The binding site on UPF0102 protein ELI_05985 from Erythrobacter litoralis poses a problem of mixed chemistry. Aromatic and aliphatic side chains lie among arginines, a lysine and acidic residues, so an antibody Fv must cover nonpolar surface while accommodating the charges beside it.

The target sequence is: MKRQIAERSGRDGERRAALWLRAKGWSILAQRVKTPRGEIDLVAKRGKLVAFVEVKWRKTRAELDHAIDEYRLSRVAAAAEAIAHDYAQDGEDYRIDVILLAPGSFPRHIANAWQP

The starting Fv is: VH: QVQLVQSGAEVKKPGSSVKVSCKASGGNSLFYIINWVRQAPGQGLEWMGGIFIILDFANYAQKFQGRVTITADKSTSTAYMELSSLRSEDTAVYYCARPPEELQDSEFVLAVWGQGTTVTVSS VL: QSVLTQPPSASGTPGQRVTISCSGSSSDLRYLIINWYQQLPGTAPKLLIYDNNKRPSGVPDRFSGSKSGTSASLAISGLQSEDEADYYCAASGRSSPDLVFGGGIKLTVL

Predicted complex (target, then binder):
Amino acid sequence: MKRQIAERSGRDGERRAALWLRAKGWSILAQRVKTPRGEIDLVAKRGKLVAFVEVKWRKTRAELDHAIDEYRLSRVAAAAEAIAHDYAQDGEDYRIDVILLAPGSFPRHIANAWQP
Amino acid sequence: QVQLVQSGAEVKKPGSSVKVSCKASGGNSLFYIINWVRQAPGQGLEWMGGIFIILDFANYAQKFQGRVTITADKSTSTAYMELSSLRSEDTAVYYCARPPEELQDSEFVLAVWGQGTTVTVSS
Amino acid sequence: QSVLTQPPSASGTPGQRVTISCSGSSSDLRYLIINWYQQLPGTAPKLLIYDNNKRPSGVPDRFSGSKSGTSASLAISGLQSEDEADYYCAASGRSSPDLVFGGGIKLTVL
């Protein structure tokens, strides 16, 4: 289909994840945020919930089975904690989410992927 | 309440195509994947593909790639499934289905189902 | 055609508890979310359980779901004659296809 989101490399993956989130009603507050504790791919907000999003792209659907790396998520969580006060105001919650992308598949949004 | 209403039964000859419609009313179906699931007589359920209507973004089960085309009309909140090169084993009930309104992030939790469309392929 | 395996049939008597199983043959099931559907003859499927163990509004609490390792179960307590139906497990996954159904199991209430 001419207007389908094309699956691409990791940088195109972040752009596709942002488009998907916007279509699902999320506002994208920031992209590729550098912090003292690492980089966060996307920061998104819907209502009173802020999601710090790790985007993982793979060449094939099968490779998505190995896309989640708990060490990497722990670093994303540390980065998110360092900057959470800039995005989640009083009365607002934040969480760590993952979006998985591969050609020929819908984006897979894994909510609350990091639970300490 | 969200409802999905499908087009009527069809009788088709081998080698032809069929196009089934699924009209959504109530709720915000533009922001959910409309899934297509079929069931041959005496057989189980089989996912064929789906479309995220607002982005006009469709994907298909590998078994049906090349034969199925899923499209939508945003202005009427209607999804369409077209299956080509029909064979007798394509005789089935074809359903559309989507997630419940409360679970916007759960794209494959199929709470709302159409009534089904019987497609019979015979010579 | 399915990575989810269900026995073809099961039976129980009114008032008893029956457990319907759904098993996978790969590590993909461990990372998947399992949903359950009931299908009465001549009708569309109905969602019974989502996210492994949650009930949608309107589903009686005598239906429960669980998942362990590569296996999932639907339990029906206080079995009633209207529970006679086909039951399907389904999983959403990262690999192809995006949604997979088990083969279904016919429950007979004796």
């Amino acid at each position: 289909m001419k207007r389908q989101i094309a699956e691409r490399s990791g940088r195109d993956g972040e752009r596709r994840a942002a488009l998907w989130l916007r279509a699902k009603g999320w506002s994208i507050l920031a992209q590729r945020v550098k912090t003292p504790r690492g980089e966060i791919d996307l920061v998104a907000k819907r209502g009173k919930l802020v999601a710090f999003v790790e985007v993982k792209w793979r060449k094939t659907r099968a490779e998505l089975d190995h896309a989640i790396d708990e060490y990497r998520l722990s670093r994303v969580a540390a980065a998110a904690e360092a900057i959470a006060h800039d995005y989640a105001q009083d009365g607002e919650d934040y969480r760590i989410d993952v979006i998985l992308l591969a050609p020929g598949s819908f984006p897979r949004h894994i909510a609350n992927a990091w639970q300490p | 309440q969200v409802q999905l209403v499908q087009s009527g039964a069809e009788v088709k000859k081998p080698g032809s195509s069929v196009k089934v419609s699924c009209k959504a009313s109530g709720g915000n179906s533009l922001f959910y994947i409309i899934n297509w699931v079929r069931q041959a007589p005496g057989q189980g359920l089989e996912w064929m593909g789906g479309i995220f209507i607002i982005l006009d973004f469709a994907n298909y089960a590998q078994k049906f790639q090349g034969r199925v085309t899923i499209t939508a009309d945003k202005s009427t909140s209607t999804a369409y499934m077209e299956l080509s090169s029909l064979r007798s084993e394509d005789t089935a009930v074809y359903y559309c289905a989507r997630p419940p309104e409360e679970l916007q992030d759960s794209e494959f939790v199929l709470a709302v189902w159409g009534q089904g469309t019987t497609v019979t392929v015979s010579s | 055609q399915s990575v989810l395996t269900q026995p073809p049939s099961a039976s129980g008597t009114p008032g008893q508890r029956v457990t319907i199983s759904c098993s996978g043959s790969s590590s993909d099931l461990r990372y998947l979310i399992i949903n359950w559907y009931q299908q009465l003859p001549g009708t569309a499927p109905k969602l019974l359980i989502y996210d492994n163990n949650k009930r949608p509004s309107g589903v009686p609490d005598r239906f429960s779901g669980s998942k362990s390792g590569t296996s999932a179960s639907l339990a029906i307590s206080g079995l009633q004659s209207e529970d006679e139906a086909d039951y399907y497990c389904a999983a959403s996954g990262r690999s192809s296809p995006d949604l997979v159904f088990g083969g279904g199991i016919k429950l007979t209430v004796l």

All structures here are predicted, and each change in binding reflects a computational assessment of the interface rather than a measurement. Numbering is sequential along each chain. Antibody residues are marked heavy or light, and unmarked residues belong to the target.

At the start, the heavy chain covers the target helix bearing L19, W20, A23 and K24, along with the loop around F106, while the light chain reaches R61, I68 and L100. Each step makes one mutation in the template, the best design so far, and is compared with it.

Step 1, heavy Q104I in CDR-H3, ranks slightly higher. The glutamine hydrogen-bonds to target R46 and makes a backbone hydrogen bond with K24. Isoleucine gives up the R46 bond, keeps the backbone bond and rests against K24. Nonpolar contact with the lysine's methylene groups may slightly outweigh the lost polar interaction. The mutation enters the template.

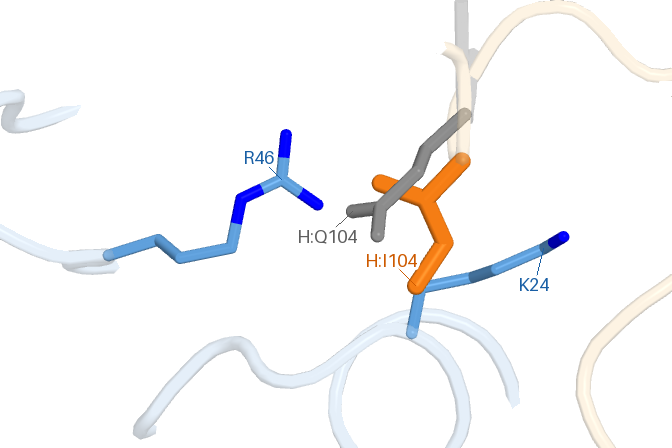
Heavy Q104I is shown with the old side chain in gray, the new one in orange and target K24 and R46 in blue. In every panel, a dashed line is a polar contact in that particular model; the discussion ignores those that don't recur across predictions.

In step 2, heavy A58T is predicted to be tolerated, with about the same rank. Both alanine and threonine only graze target F106 from this CDR-H2 position. Elsewhere, light G93 and light D98 gain polar contacts with R108 and heavy L55 loses contact with W20, to no net benefit. The template keeps alanine.

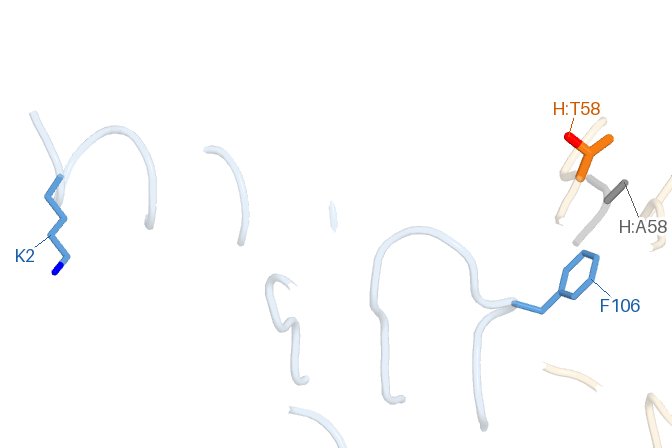
Heavy A58T is shown with target K2 and F106.

Step 3 introduces light G93K in CDR-L3, and predicted binding is far weaker. The glycine makes only marginal contact with target R108, and the lysine variant cannot be placed reliably on the target. Repulsion between lysine and arginine is a plausible cause, although there is no dependable structure to support it. Glycine stays.

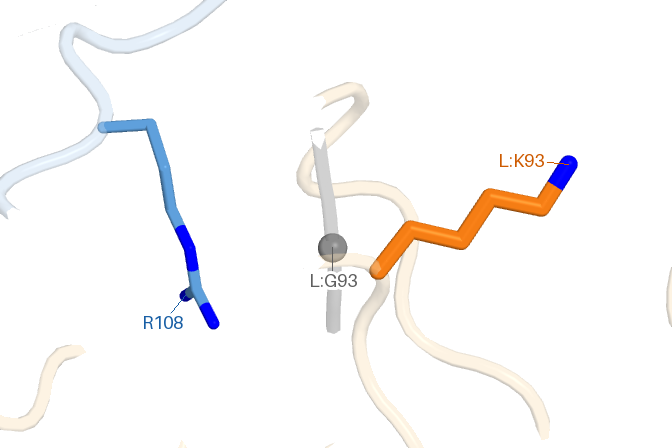
Light G93K is shown beside target R108.

With light R94I, step 4 ranks higher. The CDR-L3 arginine lies against target I68, L100 and I110, an aliphatic patch that offers its charge no partner. Isoleucine contacts L64 and L100, while light Y31 takes up the contact with I68. The gain probably reflects a better match between a nonpolar side chain and nonpolar surroundings. This variant becomes the template.

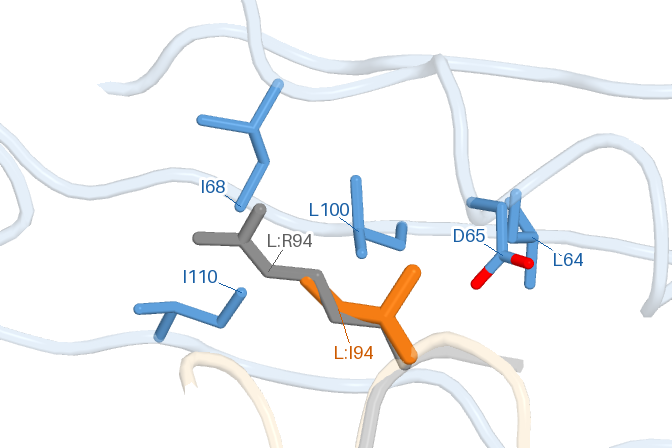
Light R94I is shown among target L64, D65, I68, L100 and I110.

Step 5, light S95R, leaves predicted binding essentially unchanged. Serine at this CDR-L3 position hydrogen-bonds to target D65. Arginine could in principle form a salt bridge there, but it merely brushes L64 and D65, while light Y31 shifts from I68 to H66 and A67. A nearby opposite charge seems insufficient without suitable geometry, and the mutation is not retained.

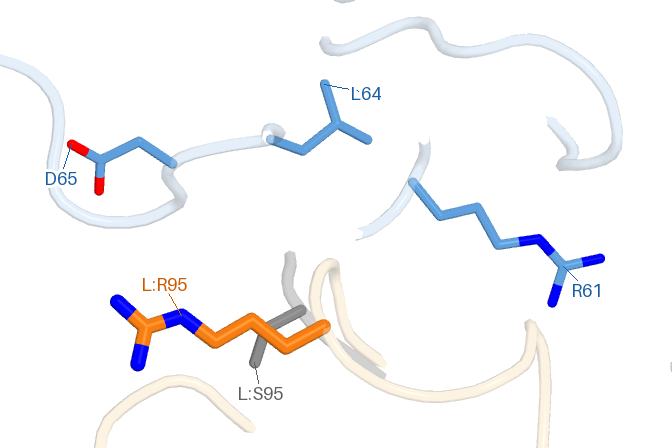
Light S95R is shown with target R61, L64 and D65.

In step 6, heavy I54W is predicted to be severely damaging. The CDR-H2 isoleucine scarcely reaches target A23, whereas tryptophan sits firmly against it. Although some contacts appear elsewhere, heavy I33 loses W20 and heavy I104 no longer packs against K24. The bulky indole may disturb the way neighboring loops sit on the helix. The template is unchanged.

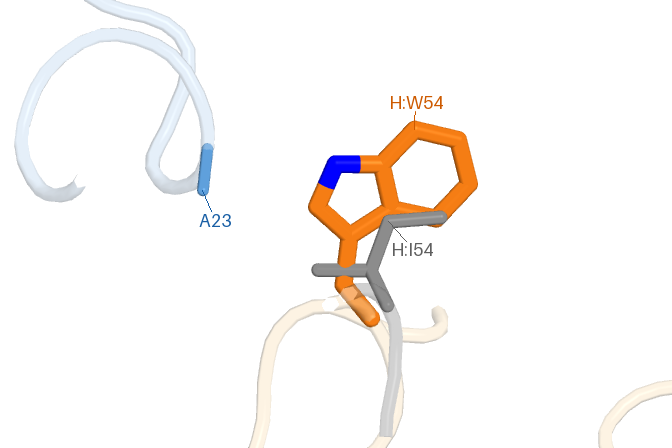
Heavy I54W is shown next to target A23.

Step 7 makes light D98E in CDR-L3, which ranks lower. Aspartate forms salt bridges with target R61 and R108, lies against S105 and F106, and hydrogen-bonds to the F106 backbone. Glutamate preserves all of these except the R108 bridge, and some heavy-chain packing against W20 and K24 is also lost. Since the charge is the same, the extra methylene probably spoils the fit. Aspartate remains.

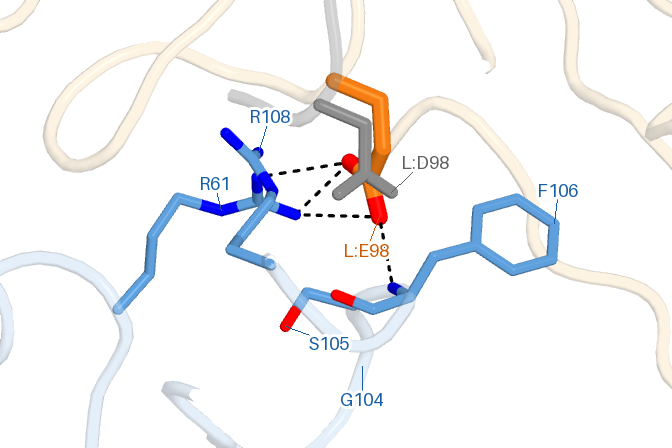
Light D98E is shown with target R61, S105, F106 and R108.

For heavy F52Y in step 8, predicted binding is much weaker. The CDR-H2 phenylalanine nestles against target W20, A23 and K24, but tyrosine retains only W20. Heavy F31 also loses its backbone hydrogen bond with K24, and heavy L55 loses L19. The added hydroxyl appears hard to accommodate on this largely nonpolar helix face, and new contacts with A23 from nearby residues do not compensate. The mutation is discarded.

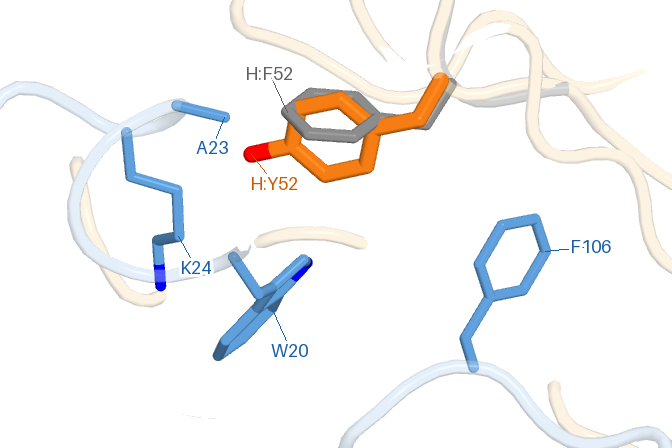
Heavy F52Y is shown with target W20, A23, K24 and F106.

Step 9, light G93Y, ranks about level with the template. Glycine in the current template makes a backbone hydrogen bond with target R108, and tyrosine keeps it without adding a contact of its own. Because so large a residue is accepted, the earlier lysine result is more plausibly due to charge than to size. The template retains glycine.

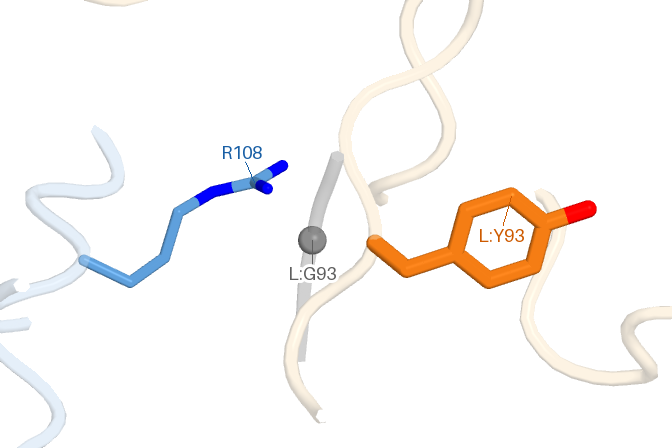
Light G93Y is shown beside target R108.

In step 10, heavy F57W is predicted to be advantageous. Phenylalanine at this CDR-H2 position contacts only target F106 in the template, whereas tryptophan spans R16, L19, W20 and P107. The larger ring system seems to bridge the helix and the adjacent loop, offering a flat face suited to both nonpolar side chains and arginine. Light S95 loses its hydrogen bond to D65, but the mutation is carried forward.

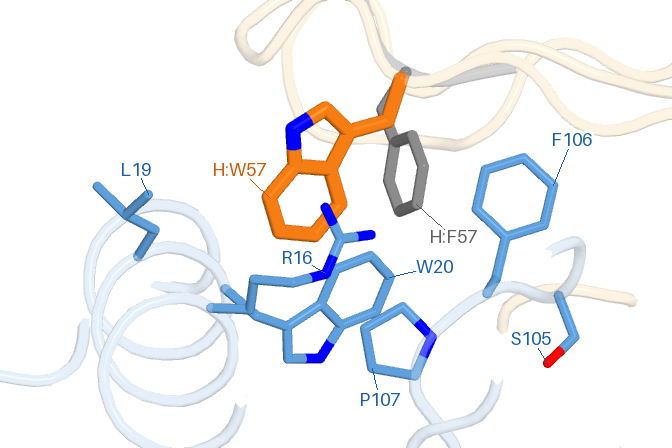
Heavy F57W is shown with target R16, L19, W20, F106 and P107.

Step 11 introduces light S92Q in CDR-L3, and the rank hardly moves. Serine has no persistent contact with the target, while glutamine lies along R108 and makes a backbone hydrogen bond with it. However, light D28 now comes close to target D65, and repulsion between the carboxylates may offset the added contacts. Serine is kept.

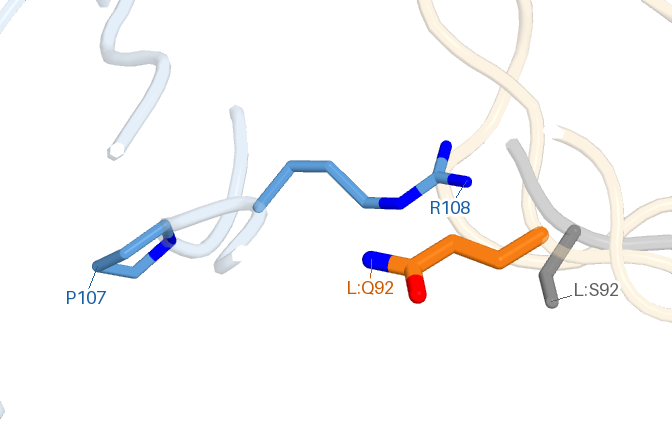
Light S92Q is shown with target P107 and R108.

Light D98I, in step 12, gives weaker predicted binding. Isoleucine still touches target F106, but loses the aspartate's salt bridge to R61, its contact with S105 and its hydrogen bond to the F106 backbone. A new salt bridge between heavy D56 and target R3 does not make up the difference. Together with the glutamate result, this suggests that the position needs both a carboxylate and a short reach. The template keeps aspartate.

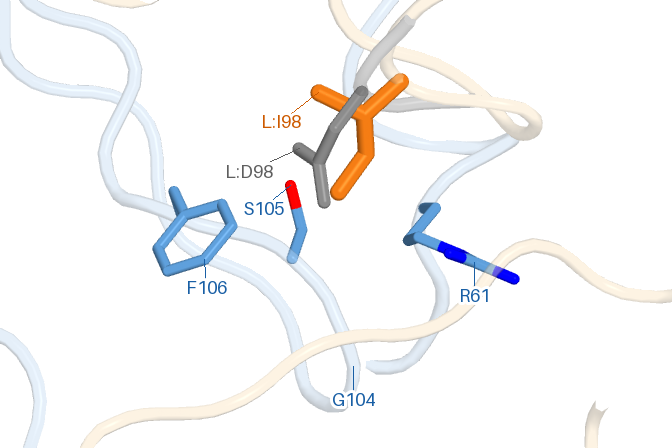
Light D98I is shown with target R61, G104, S105 and F106.

Step 13, heavy W57I, ranks lower. The tryptophan's contacts with target R16, L19, W20 and P107 give way to contact with F106 alone, much as with the earlier phenylalanine. Hydrophobicity by itself therefore seems insufficient, and the breadth of the indole is the likelier source of its advantage. Tryptophan stays.

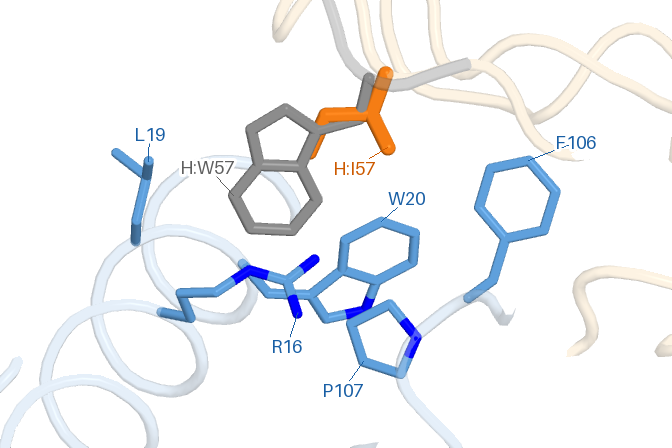
Heavy W57I is shown with target R16, L19, W20, F106 and P107.

In step 14, heavy I54V is predicted to be tolerated, without a gain. Valine, like isoleucine, only skims target A23, and new light-chain contacts with D65 bring no evident benefit. Set beside the tryptophan result, this suggests that the position accepts modest trimming but has little room for bulk. Isoleucine remains in the template.

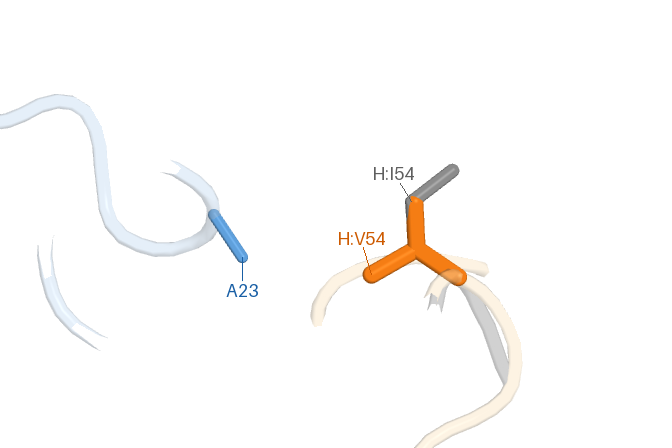
Heavy I54V is shown next to target A23.

Step 15 makes light P97T in CDR-L3, and predicted binding is slightly stronger. Neither proline nor threonine has more than glancing contact with target R61, so direct contacts do not explain the result. Elsewhere, light S95 regains its hydrogen bond to D65 and light Y31 meets I110, possibly because removing proline lets the loop settle differently. The mutation is adopted.

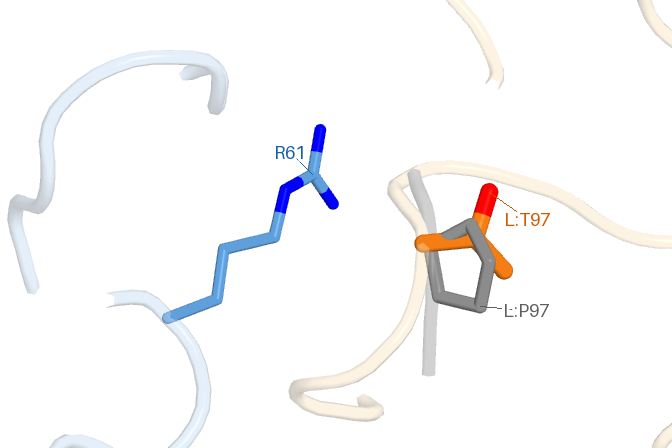
Light P97T is shown beside target R61.

The best design combines heavy Q104I and heavy F57W with light R94I and light P97T. It ranks far higher than the starting Fv, and its interface is predicted with confidence.

Its sequence is: VH: QVQLVQSGAEVKKPGSSVKVSCKASGGNSLFYIINWVRQAPGQGLEWMGGIFIILDWANYAQKFQGRVTITADKSTSTAYMELSSLRSEDTAVYYCARPPEELIDSEFVLAVWGQGTTVTVSS VL: QSVLTQPPSASGTPGQRVTISCSGSSSDLRYLIINWYQQLPGTAPKLLIYDNNKRPSGVPDRFSGSKSGTSASLAISGLQSEDEADYYCAASGISSTDLVFGGGIKLTVL

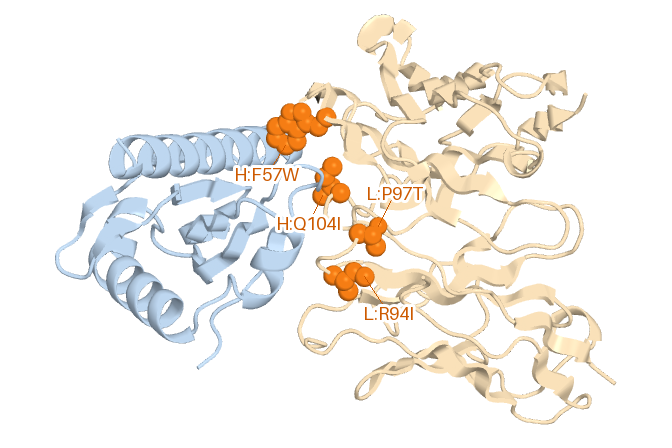
The final complex is shown with the target in pale blue, the Fv in pale orange and the side chains that differ from the start as orange spheres.

Against this target, the predictions favor a nonpolar, largely aromatic heavy-chain surface on the helix, with phenylalanine at heavy 52 against W20, A23 and K24, and tryptophan at heavy 57 reaching from the helix to P107. Isoleucine is slightly preferred to glutamine at heavy 104, beside K24. It is also preferred to arginine at light 94, although that residue is not among the final model's main contacts. Threonine has a small, possibly indirect advantage at light 97.

Around this core, the predictions favor well-placed polar partners, most clearly a short carboxylate at light 98 that joins R61 to the F106 backbone. The final model also pairs heavy D105 with target R46, heavy E107 with target K24 and light R30 with target E70, although no step tests these residues. The changes to avoid, by prediction, are a ring hydroxyl at heavy 52, great bulk at heavy 54, a smaller side chain at heavy 57, lysine at light 93 near R108, and a longer or nonpolar replacement for light D98.